# Reading mutations at a nanobody interface with an RNase P protein

The starting design is a 124-residue nanobody set against ribonuclease P protein component 2 from a Candidatus Aenigmatarchaeota archaeon.

Target: MIQQEKLKILPPILREKERYISFRIISEETIVYSDLESSIWQTLLEFYGERGLSEMSMWLVKNLYNEVKKIGVIRCNNKSVSKVIAGLGLITRLGEGRVNFKIEKVSGTIRGLRL

Starting nanobody: QVQLQQSGGGLVQAGGSLRLSCAASGRTESILFMGWFRQAPGKEREFVGGIIWNDGDTTYADSVRGRFTISRDDAKATVYLQMNSLKPEDTAVYYCATILLKRSSSGSILEQIWGQGTQVTVSS

Computed backbone of the complex, before any changes:
């Protein structure tokens, strides 16, 4: 109750806005969620450190991961979108398999991703 | 079609300073990120620091924070690494890297481009 009302009172520049990034994994291998999550986490941790990663409010959205289509969704704050995408660009392997990422959409809502 | 030209590097005494440069040429409008990695003999490559091109936001590995500074010249598509208070453990081959975000017909594709590396040696 109180924390949500305090967020509504803050000037817009101080309120965090969420963004969702949908991406496709370009790979010949099946990519299980746990491997993807670990790789993204480790890469962004290496790049941005614990503090930087925490400030991004970054989460891979497990229930939106489509293993068959190889489509995933990352939630982060609006200021960190470019950092997240840059980090994905540095991931070239999951295990022994080569991967790349294709950015499909960025949206303020999950509905806007048109999954 | 994007190429990276590295310059700088060399031998320096502990406590000294060096400045590395990395200039991107070709179709540079797709640059998302430019930064630096290093690899010492027998060790894995590690991130040093980098800059997000659109907003100038910089980030640094903990091991170099406060000693290394990244800056850029937007007009020349060039990133600089100023290395101060150098230590023997900073000895490594330093690689410039860029991440391109290139439009395609069905989304945006990420591409890595790497420079060929330059040796930095810090003697005790």
């Amino acid at each position: 109750m109180i924390q949500q009302e305090k967020l509504k009172i803050l000037p817009p520049i101080l309120r965090e806005k969420e963004r969702y990034i949908s991406f496709r994994i370009i790979s010949e291998e099946t990519i299980v969620y746990s491997d993807l999550e670990s790789s993204i986490w480790q890469t962004l941790l290496e790049f941005y450190g614990e503090r930087g990663l925490s400030e991004m409010s970054m989460w891979l959205v497990k229930n939106l991961y489509n293993e068959v289509k190889k489509i995933g969704v990352i939630r982060c704050n609006n200021k960190s979108v470019s950092k997240v995408i840059a980090g994905l660009g540095l991931i070239t392997r999951l295990g022994e398999g080569r991967v790349n990422f294709k950015i499909e959409k960025v949206s303020g809502t999950i509905r806007g991703l048109r999954l | 079609q994007v190429q990276l030209q590295q310059s700088g590097g060399g031998l320096v005494q502990a406590g000294g300073s060096l400045r590395l440069s990395c200039a991107a040429s070709g179709r540079t409008e797709s640059i998302l990120f430019m930064g630096w990695f290093r690899q010492a003999p027998g060790k894995e490559r590690e991130f040093v620091g980098g800059i997000i091109w659109n907003d100038g936001d910089t980030t640094y590995a903990d091991s170099v924070r406060g000693r290394f500074t990244i800056s850029r010249d937007d007009a020349k598509a060039t990133v600089y690494l100023q290395m101060n208070s150098l230590k023997p453990e900073d000895t490594a081959v330093y690689y410039c890297a860029t991440i391109l975000l290139k439009r395609s017909s069905s989304g945006s594709i990420l591409e890595q481009i790497w420079g060929q590396g330059t040796q930095v040696t810090v003697s005790s």

All structures, and all verdicts on whether binding rises, falls or holds, are computed rather than measured. Numbering is sequential along each chain, not by an antibody scheme.

The nanobody covers a helical face of the target. L32 and F33 of CDR1, with I99 and L101 of CDR3, lie along the target's S82–L90 helix. Framework residues F37 and F47 meet the target's own F47. In CDR2, I52 and D57 engage target K83, and T59 rests on target Y48. CDR3 also runs beside the target's N100–E104 strand, tucking its L110 between strand and helix.

Each round mutates the template, the best design so far, and is compared with it.

## Round 1: G107I/S108A/L110I

Is binding better after G107I/S108A/L110I, or not?

Prediction: Not better. It is far worse.

In the template, L110 nestles among target I85, L88, G89, F101 and I103, S108 pairs its backbone with target I103, and G107 grazes the strand. The variant cannot be placed reliably, so its contacts are unknown. Isoleucines, which branch close to the backbone, may fit this stretch poorly.

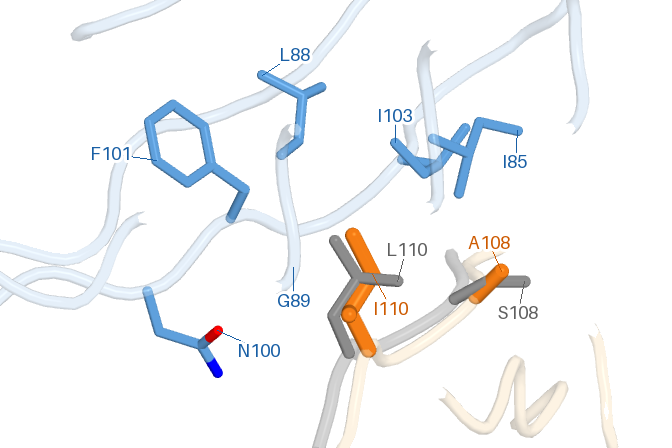
L110I and S108A near target I85, L88, F101 and I103, with old side chains gray, new ones orange and target residues blue. The close-ups each come from a single predicted structure, whose polar contacts are dashed; the description keeps to bonds found in a majority of the models.

## Round 2: Q112N

Imagine a binder that differs from the template only by Q112N. How would its affinity compare?

Prediction: Higher affinity. Q112N enters the template.

The shorter CDR3 amide keeps the hydrogen bond to the backbone of target G89. Binder F33 gains contact with target F47, and binder L110 trades packing against target F101 for a backbone hydrogen bond with it. The shorter side chain may let the loop settle better.

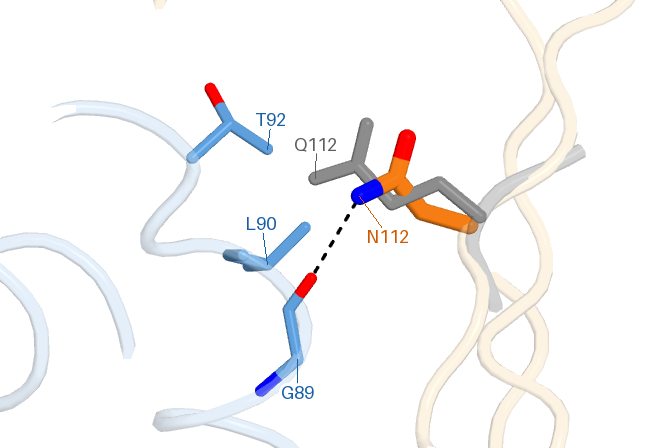
Q112N beside target G89, L90 and T92.

## Round 3: F33W/T59Y/G107T

Does F33W/T59Y/G107T improve binding to the target?

Prediction: No, it makes binding much worse.

W33 keeps target A86 but exchanges target F47 for L90. Y59 reaches target K83 as well as Y48, and T107 only skims the strand, as glycine does. CDR2 gains further contacts, while binder F37 loses target L90 and binder S106 loses its hydrogen bond to target K102. The larger residues may together shift how the nanobody sits.

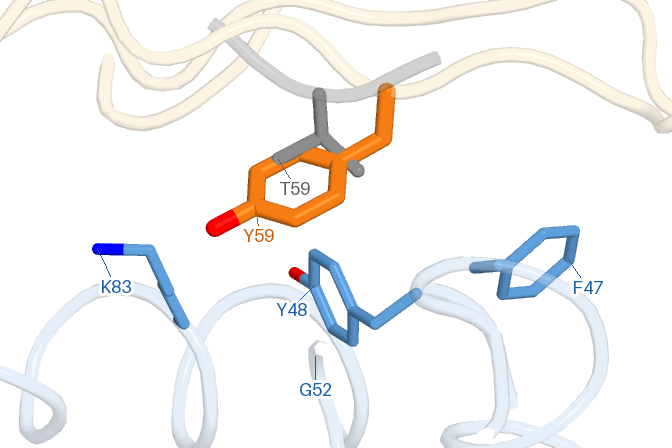
T59Y among target F47, Y48 and K83.

## Round 4: L32V/F33L/S106D

Could L32V/F33L/S106D give the target a stronger partner than the template?

Prediction: No, a far weaker one.

Both smaller CDR1 residues retain only target A86: position 32 loses target S82 and I85, and position 33 loses target F47. In CDR3, D106 replaces a hydrogen bond to target K102 with a salt bridge, which apparently cannot repay the lost packing.

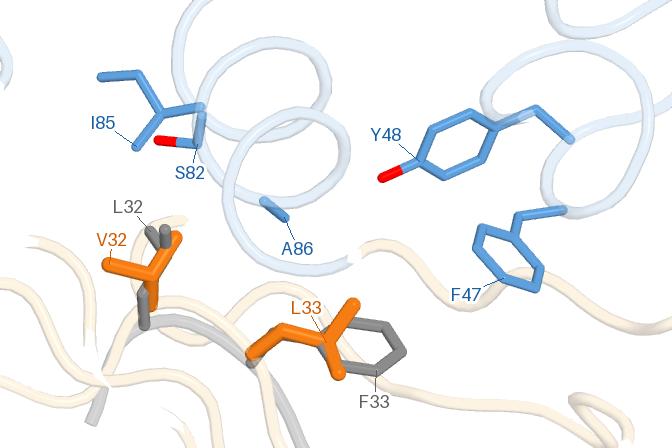
L32V and F33L facing target F47, S82, I85 and A86.

## Round 5: F33W/S104R

How does F33W/S104R look for binding?

Prediction: Promising, as binding improves. Both mutations carry forward.

W33 touches target F47 and A86, as phenylalanine does, and its broader ring may cover them better. In CDR3, S104 only brushes target K102 and R104 finds no lasting partner, while binder S106 now bonds to K102 through backbone. Neither mutation is isolated, but tryptophan is evidently acceptable without its round 3 companions.

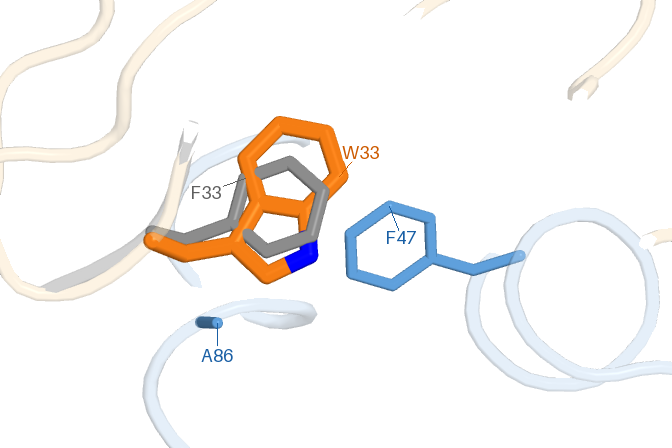
F33W against target F47 and A86.

## Round 6: L32F/G107R/L110R

Is binding better after L32F/G107R/L110R, or not?

Prediction: No, it is much worse.

No dependable pose emerges. Binder L32 and L110 both normally lean on target I85, with G107 beside the strand. Arginine at 110 would bring charge into a hydrophobic recess, a plausible cost, though added bulk at 32 and 107 could also matter.

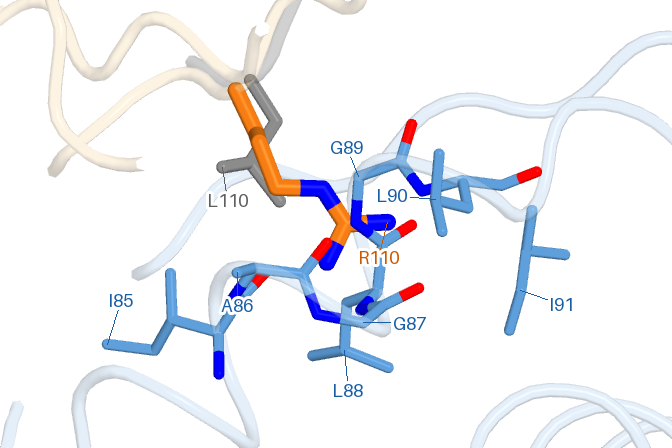
L110R laid onto the template's pose, near target I85, L88 and G89.

## Round 7: T59I/S108Y

Picture the template with only T59I/S108Y changed. How would its affinity compare?

Prediction: Lower affinity than the template.

I59 keeps target Y48 and adds K83, and Y108 preserves the backbone bond to target I103. Binder S106 gains a hydrogen bond to target K102, while binder L101 leaves target I85. These mixed changes do not clearly explain the decline.

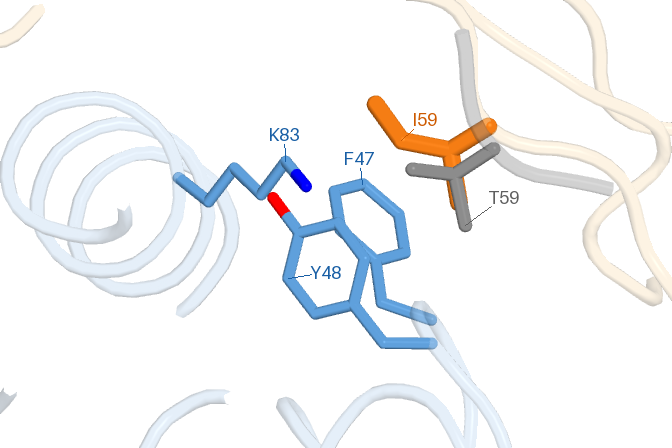
T59I near target F47, Y48 and K83.

## Round 8: L101R/G107R/N112R

Does L101R/G107R/N112R improve binding?

Prediction: No, binding becomes far worse.

R101 still lies against target I85. R107 forms a salt bridge with target E104 but approaches the positive K102, which loses its backbone bond with binder S106. R112 bonds to the backbone of target G89, I91 and V99 and touches T92. Repulsion and the cost of stripping water from arginines may outweigh the new contacts.

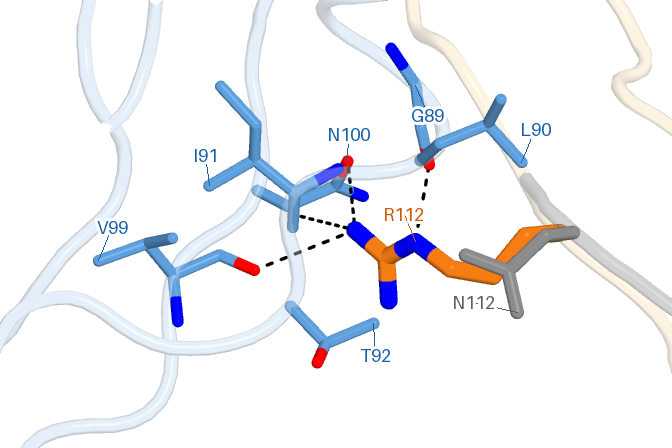
N112R among target G89, I91, T92 and V99.

## Round 9: I52V/I109Y

Would I52V/I109Y give the target a stronger partner?

Prediction: No, a much weaker one.

Shortening binder I52 to valine nearly removes its contact with target S82 and K83. In CDR3, Y109 rests on target K102 as isoleucine does, and elsewhere binder W33 loses target F47. Looser packing over the helices is a likely contributor, though the tyrosine may share the blame.

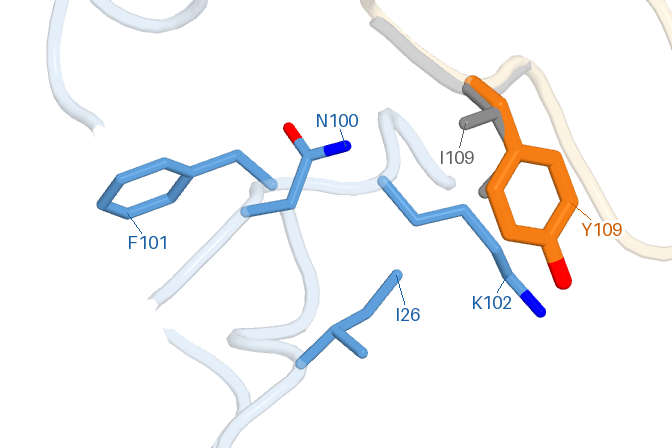
I109Y beside target I26, N100 and K102.

## Round 10: I99V

How does I99V look for binding?

Prediction: Unremarkable, with binding about unchanged. The template keeps I99.

Valine holds target G89 and L90 but no longer reaches A86. Binder W33 moves from target F47 to L90, binder F47 picks up target E46, and binder L101 loses target I85. The gains and losses appear to balance.

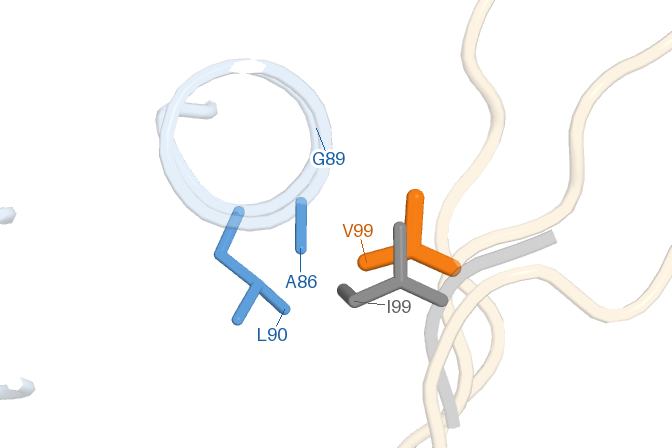
I99V facing target A86, G89 and L90.

## Round 11: T59K/S108L

Is binding better after T59K/S108L, or not?

Prediction: Not at all. It falls sharply.

The variant's position is too uncertain for contacts to be read. In the template, T59 touches target Y48 and S108 pairs with target I103. A lysine at 59 might be repelled by nearby target K83, and leucine might disturb the strand pairing.

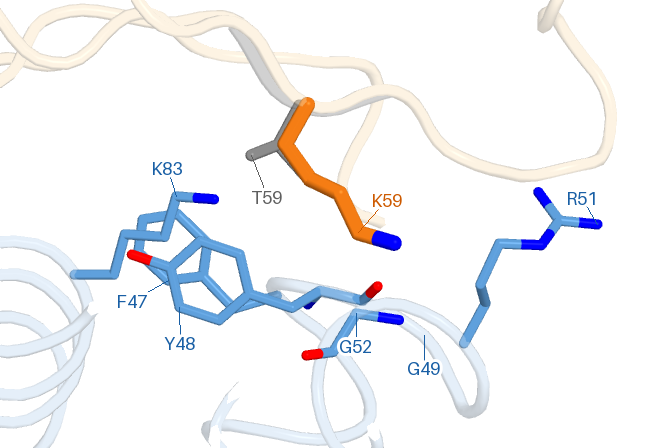
T59K laid onto the template's pose, near target F47, Y48, R51 and K83.

## Round 12: D57I

Suppose the binder differs from the template only by D57I. How would its affinity compare?

Prediction: Far lower affinity.

Isoleucine still touches target K83 but cannot form aspartate's salt bridge. Binder W33 and L101 also lose target F47 and I85, respectively. Because this mutation stands alone, it is good evidence that the CDR2 aspartate matters, probably through its charge.

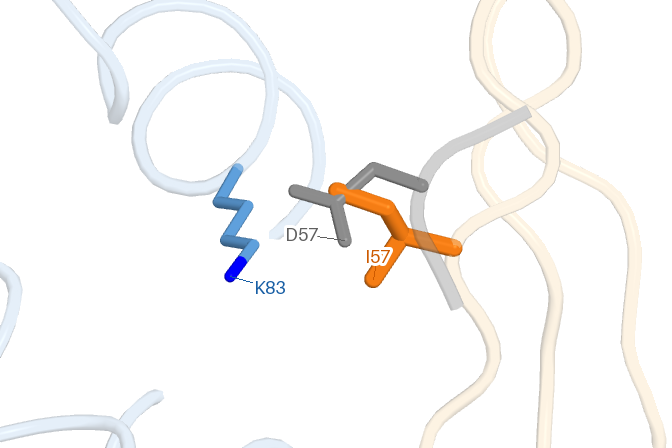
D57I beside target K83.

## Round 13: R104E/S106D

Does R104E/S106D improve binding to the target?

Prediction: No, it is roughly neutral, and the template stands.

Previously, R104 has no stable contact and S106 makes a backbone hydrogen bond with target K102. Both new acids form salt bridges with that lysine, while binder L101 loses target I85. These charge pairs may gain little over interacting with water.

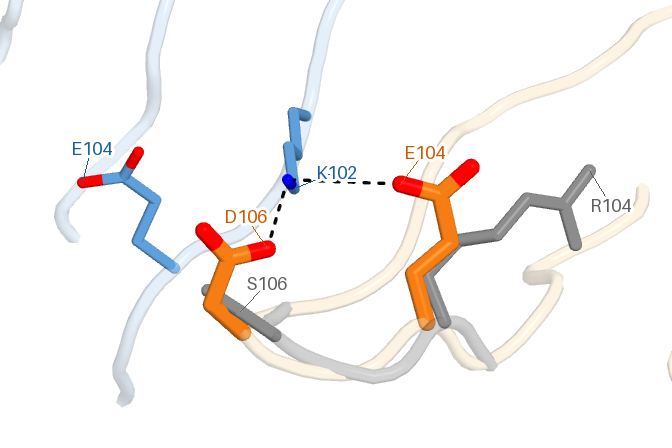
R104E and S106D near target K102 and E104.

## Round 14: D57F/I99P/I109L

Could D57F/I99P/I109L make the nanobody a stronger partner?

Prediction: No, a far weaker one.

The complex has no trustworthy arrangement. F57 cannot supply the salt bridge to target K83, whose loss already looks costly in round 12. Proline may also distort CDR3 where I99 covers target A86, G89 and L90. The effect of leucine at 109, where isoleucine meets target K102, cannot be separated.

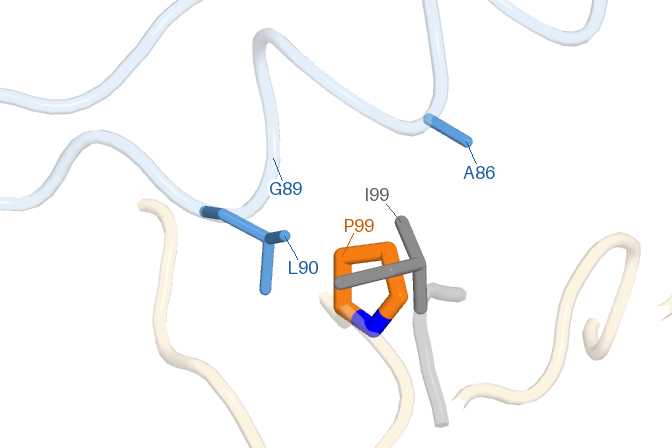
I99P laid onto the template's pose, by target A86, G89 and L90.

## Round 15: W33F/S108D/I109V

How does W33F/S108D/I109V look for binding?

Prediction: Poor; binding deteriorates greatly.

F33 retains target F47 but loses A86, and binder L101 leaves target I85. D108 keeps the backbone bond to target I103, and V109 still meets target K102. Thinner coverage of the helix may contribute, but the reversal at 33 is not tested alone.

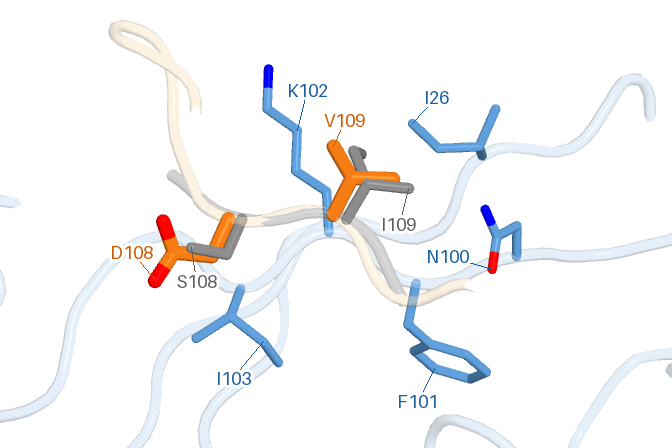
S108D and I109V along target N100, F101, K102 and I103.

## Round 16: T59N/I109M/N112I

Is binding better after T59N/I109M/N112I, or not?

Prediction: Better, yes. All three mutations join the template.

N59 stays against target Y48 and adds a hydrogen bond to the backbone of target F47, a role suited to a small amide. M109 keeps the contact with target K102, to which binder S106 gains a hydrogen bond. I112 gives up the bond to target G89 and only grazes that area, so the bond seems dispensable. No single mutation can be credited.

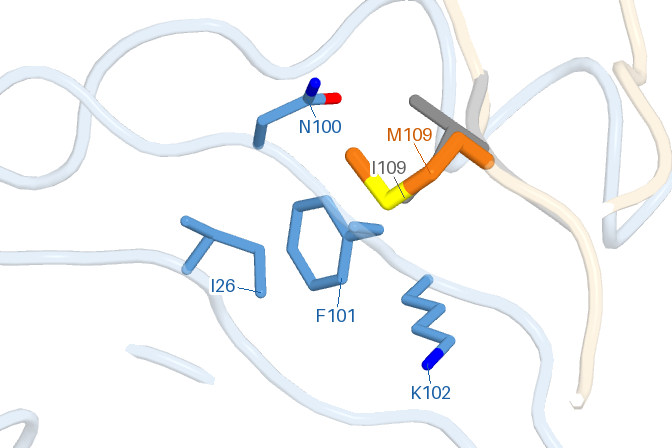
I109M near target I26, N100 and K102.

## Round 17: S108T/L110M

Imagine the template altered only by S108T/L110M. How would its affinity compare?

Prediction: Much lower affinity.

T108 keeps the backbone pairing with target I103. M110 fills the same site as leucine, among target I85, L88, G89 and I103, but loses the backbone bond to target F101. That modest change hardly explains so large a drop; exact side-chain shape may matter here.

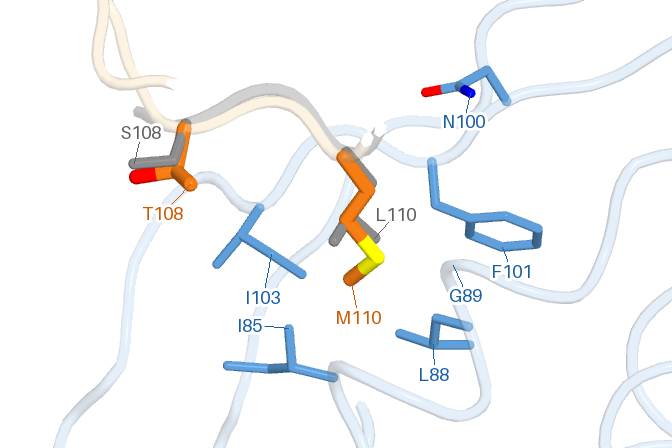
S108T and L110M among target I85, L88, F101 and I103.

## Round 18: G107H/L110Y

Does G107H/L110Y improve binding?

Prediction: No, it makes binding far worse.

The variant finds no convincing placement. Tyrosine may be too large for the recess that L110 fills between target I85 and I103, and histidine removes glycine's flexibility beside the strand. Either could unseat CDR3.

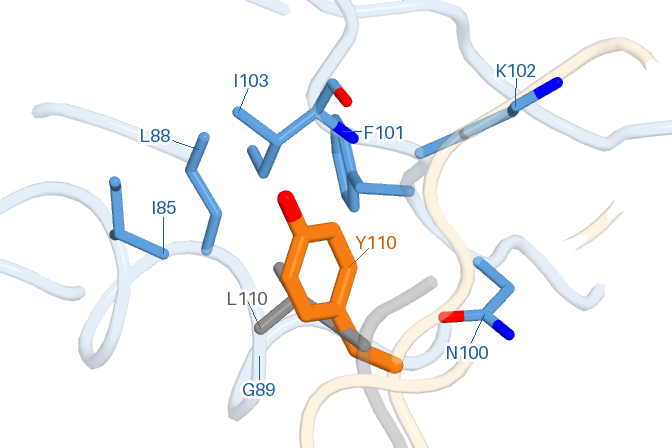
L110Y laid onto the template's pose, among target I85, L88, F101 and I103.

## The resulting design

The best design comes from round 16 and is predicted to bind far better than the start, from which it differs by F33W/T59N/S104R/I109M/Q112I. Its interface is modelled with confidence.

Final nanobody: QVQLQQSGGGLVQAGGSLRLSCAASGRTESILWMGWFRQAPGKEREFVGGIIWNDGDTNYADSVRGRFTISRDDAKATVYLQMNSLKPEDTAVYYCATILLKRRSSGSMLEIIWGQGTQVTVSS

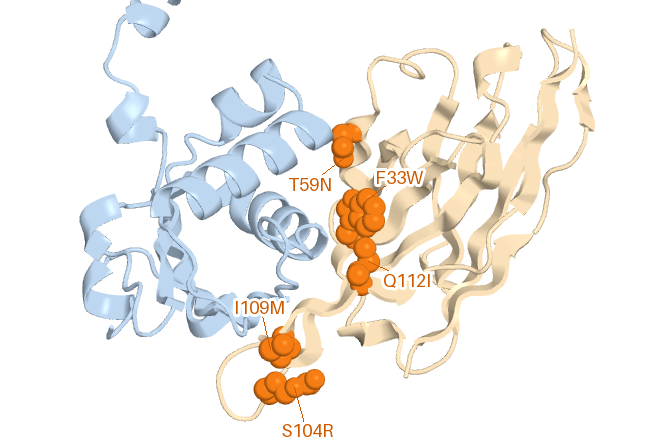
The whole final complex, with the target pale blue, the binder pale orange and side chains that differ from the start as orange spheres.

## What this target wants from a binder

Over the target's helices, the predictions favor broad hydrophobic coverage from binder L32, W33, F37, F47, I52, I99 and L101. Valine is tolerated at 99, but combinations that shrink 32, 33 or 52 fare badly. In CDR2, they favor aspartate at 57, opposite target K83. Position 59 appears to suit a small polar residue, with asparagine able to reach the target's backbone.

Along the target's strand, they favor keeping binder G107, S108 and L110: small residues beside the strand, backbone hydrogen bonds, and a leucine in the recess. Every variant that alters one of them is predicted to bind worse, although none of these changes is tested alone. Methionine or isoleucine at binder 109 lies against target K102. At binder 112, asparagine outperforms glutamine, and isoleucine is acceptable in combination.

The predictions argue against removing the acid at 57, loading the contact face of CDR3 with arginines, or crowding the loop beside the strand. Added salt bridges to target K102 or E104 bring no computed gain in the combinations tried, so preserving the fit looks more useful than collecting new contacts.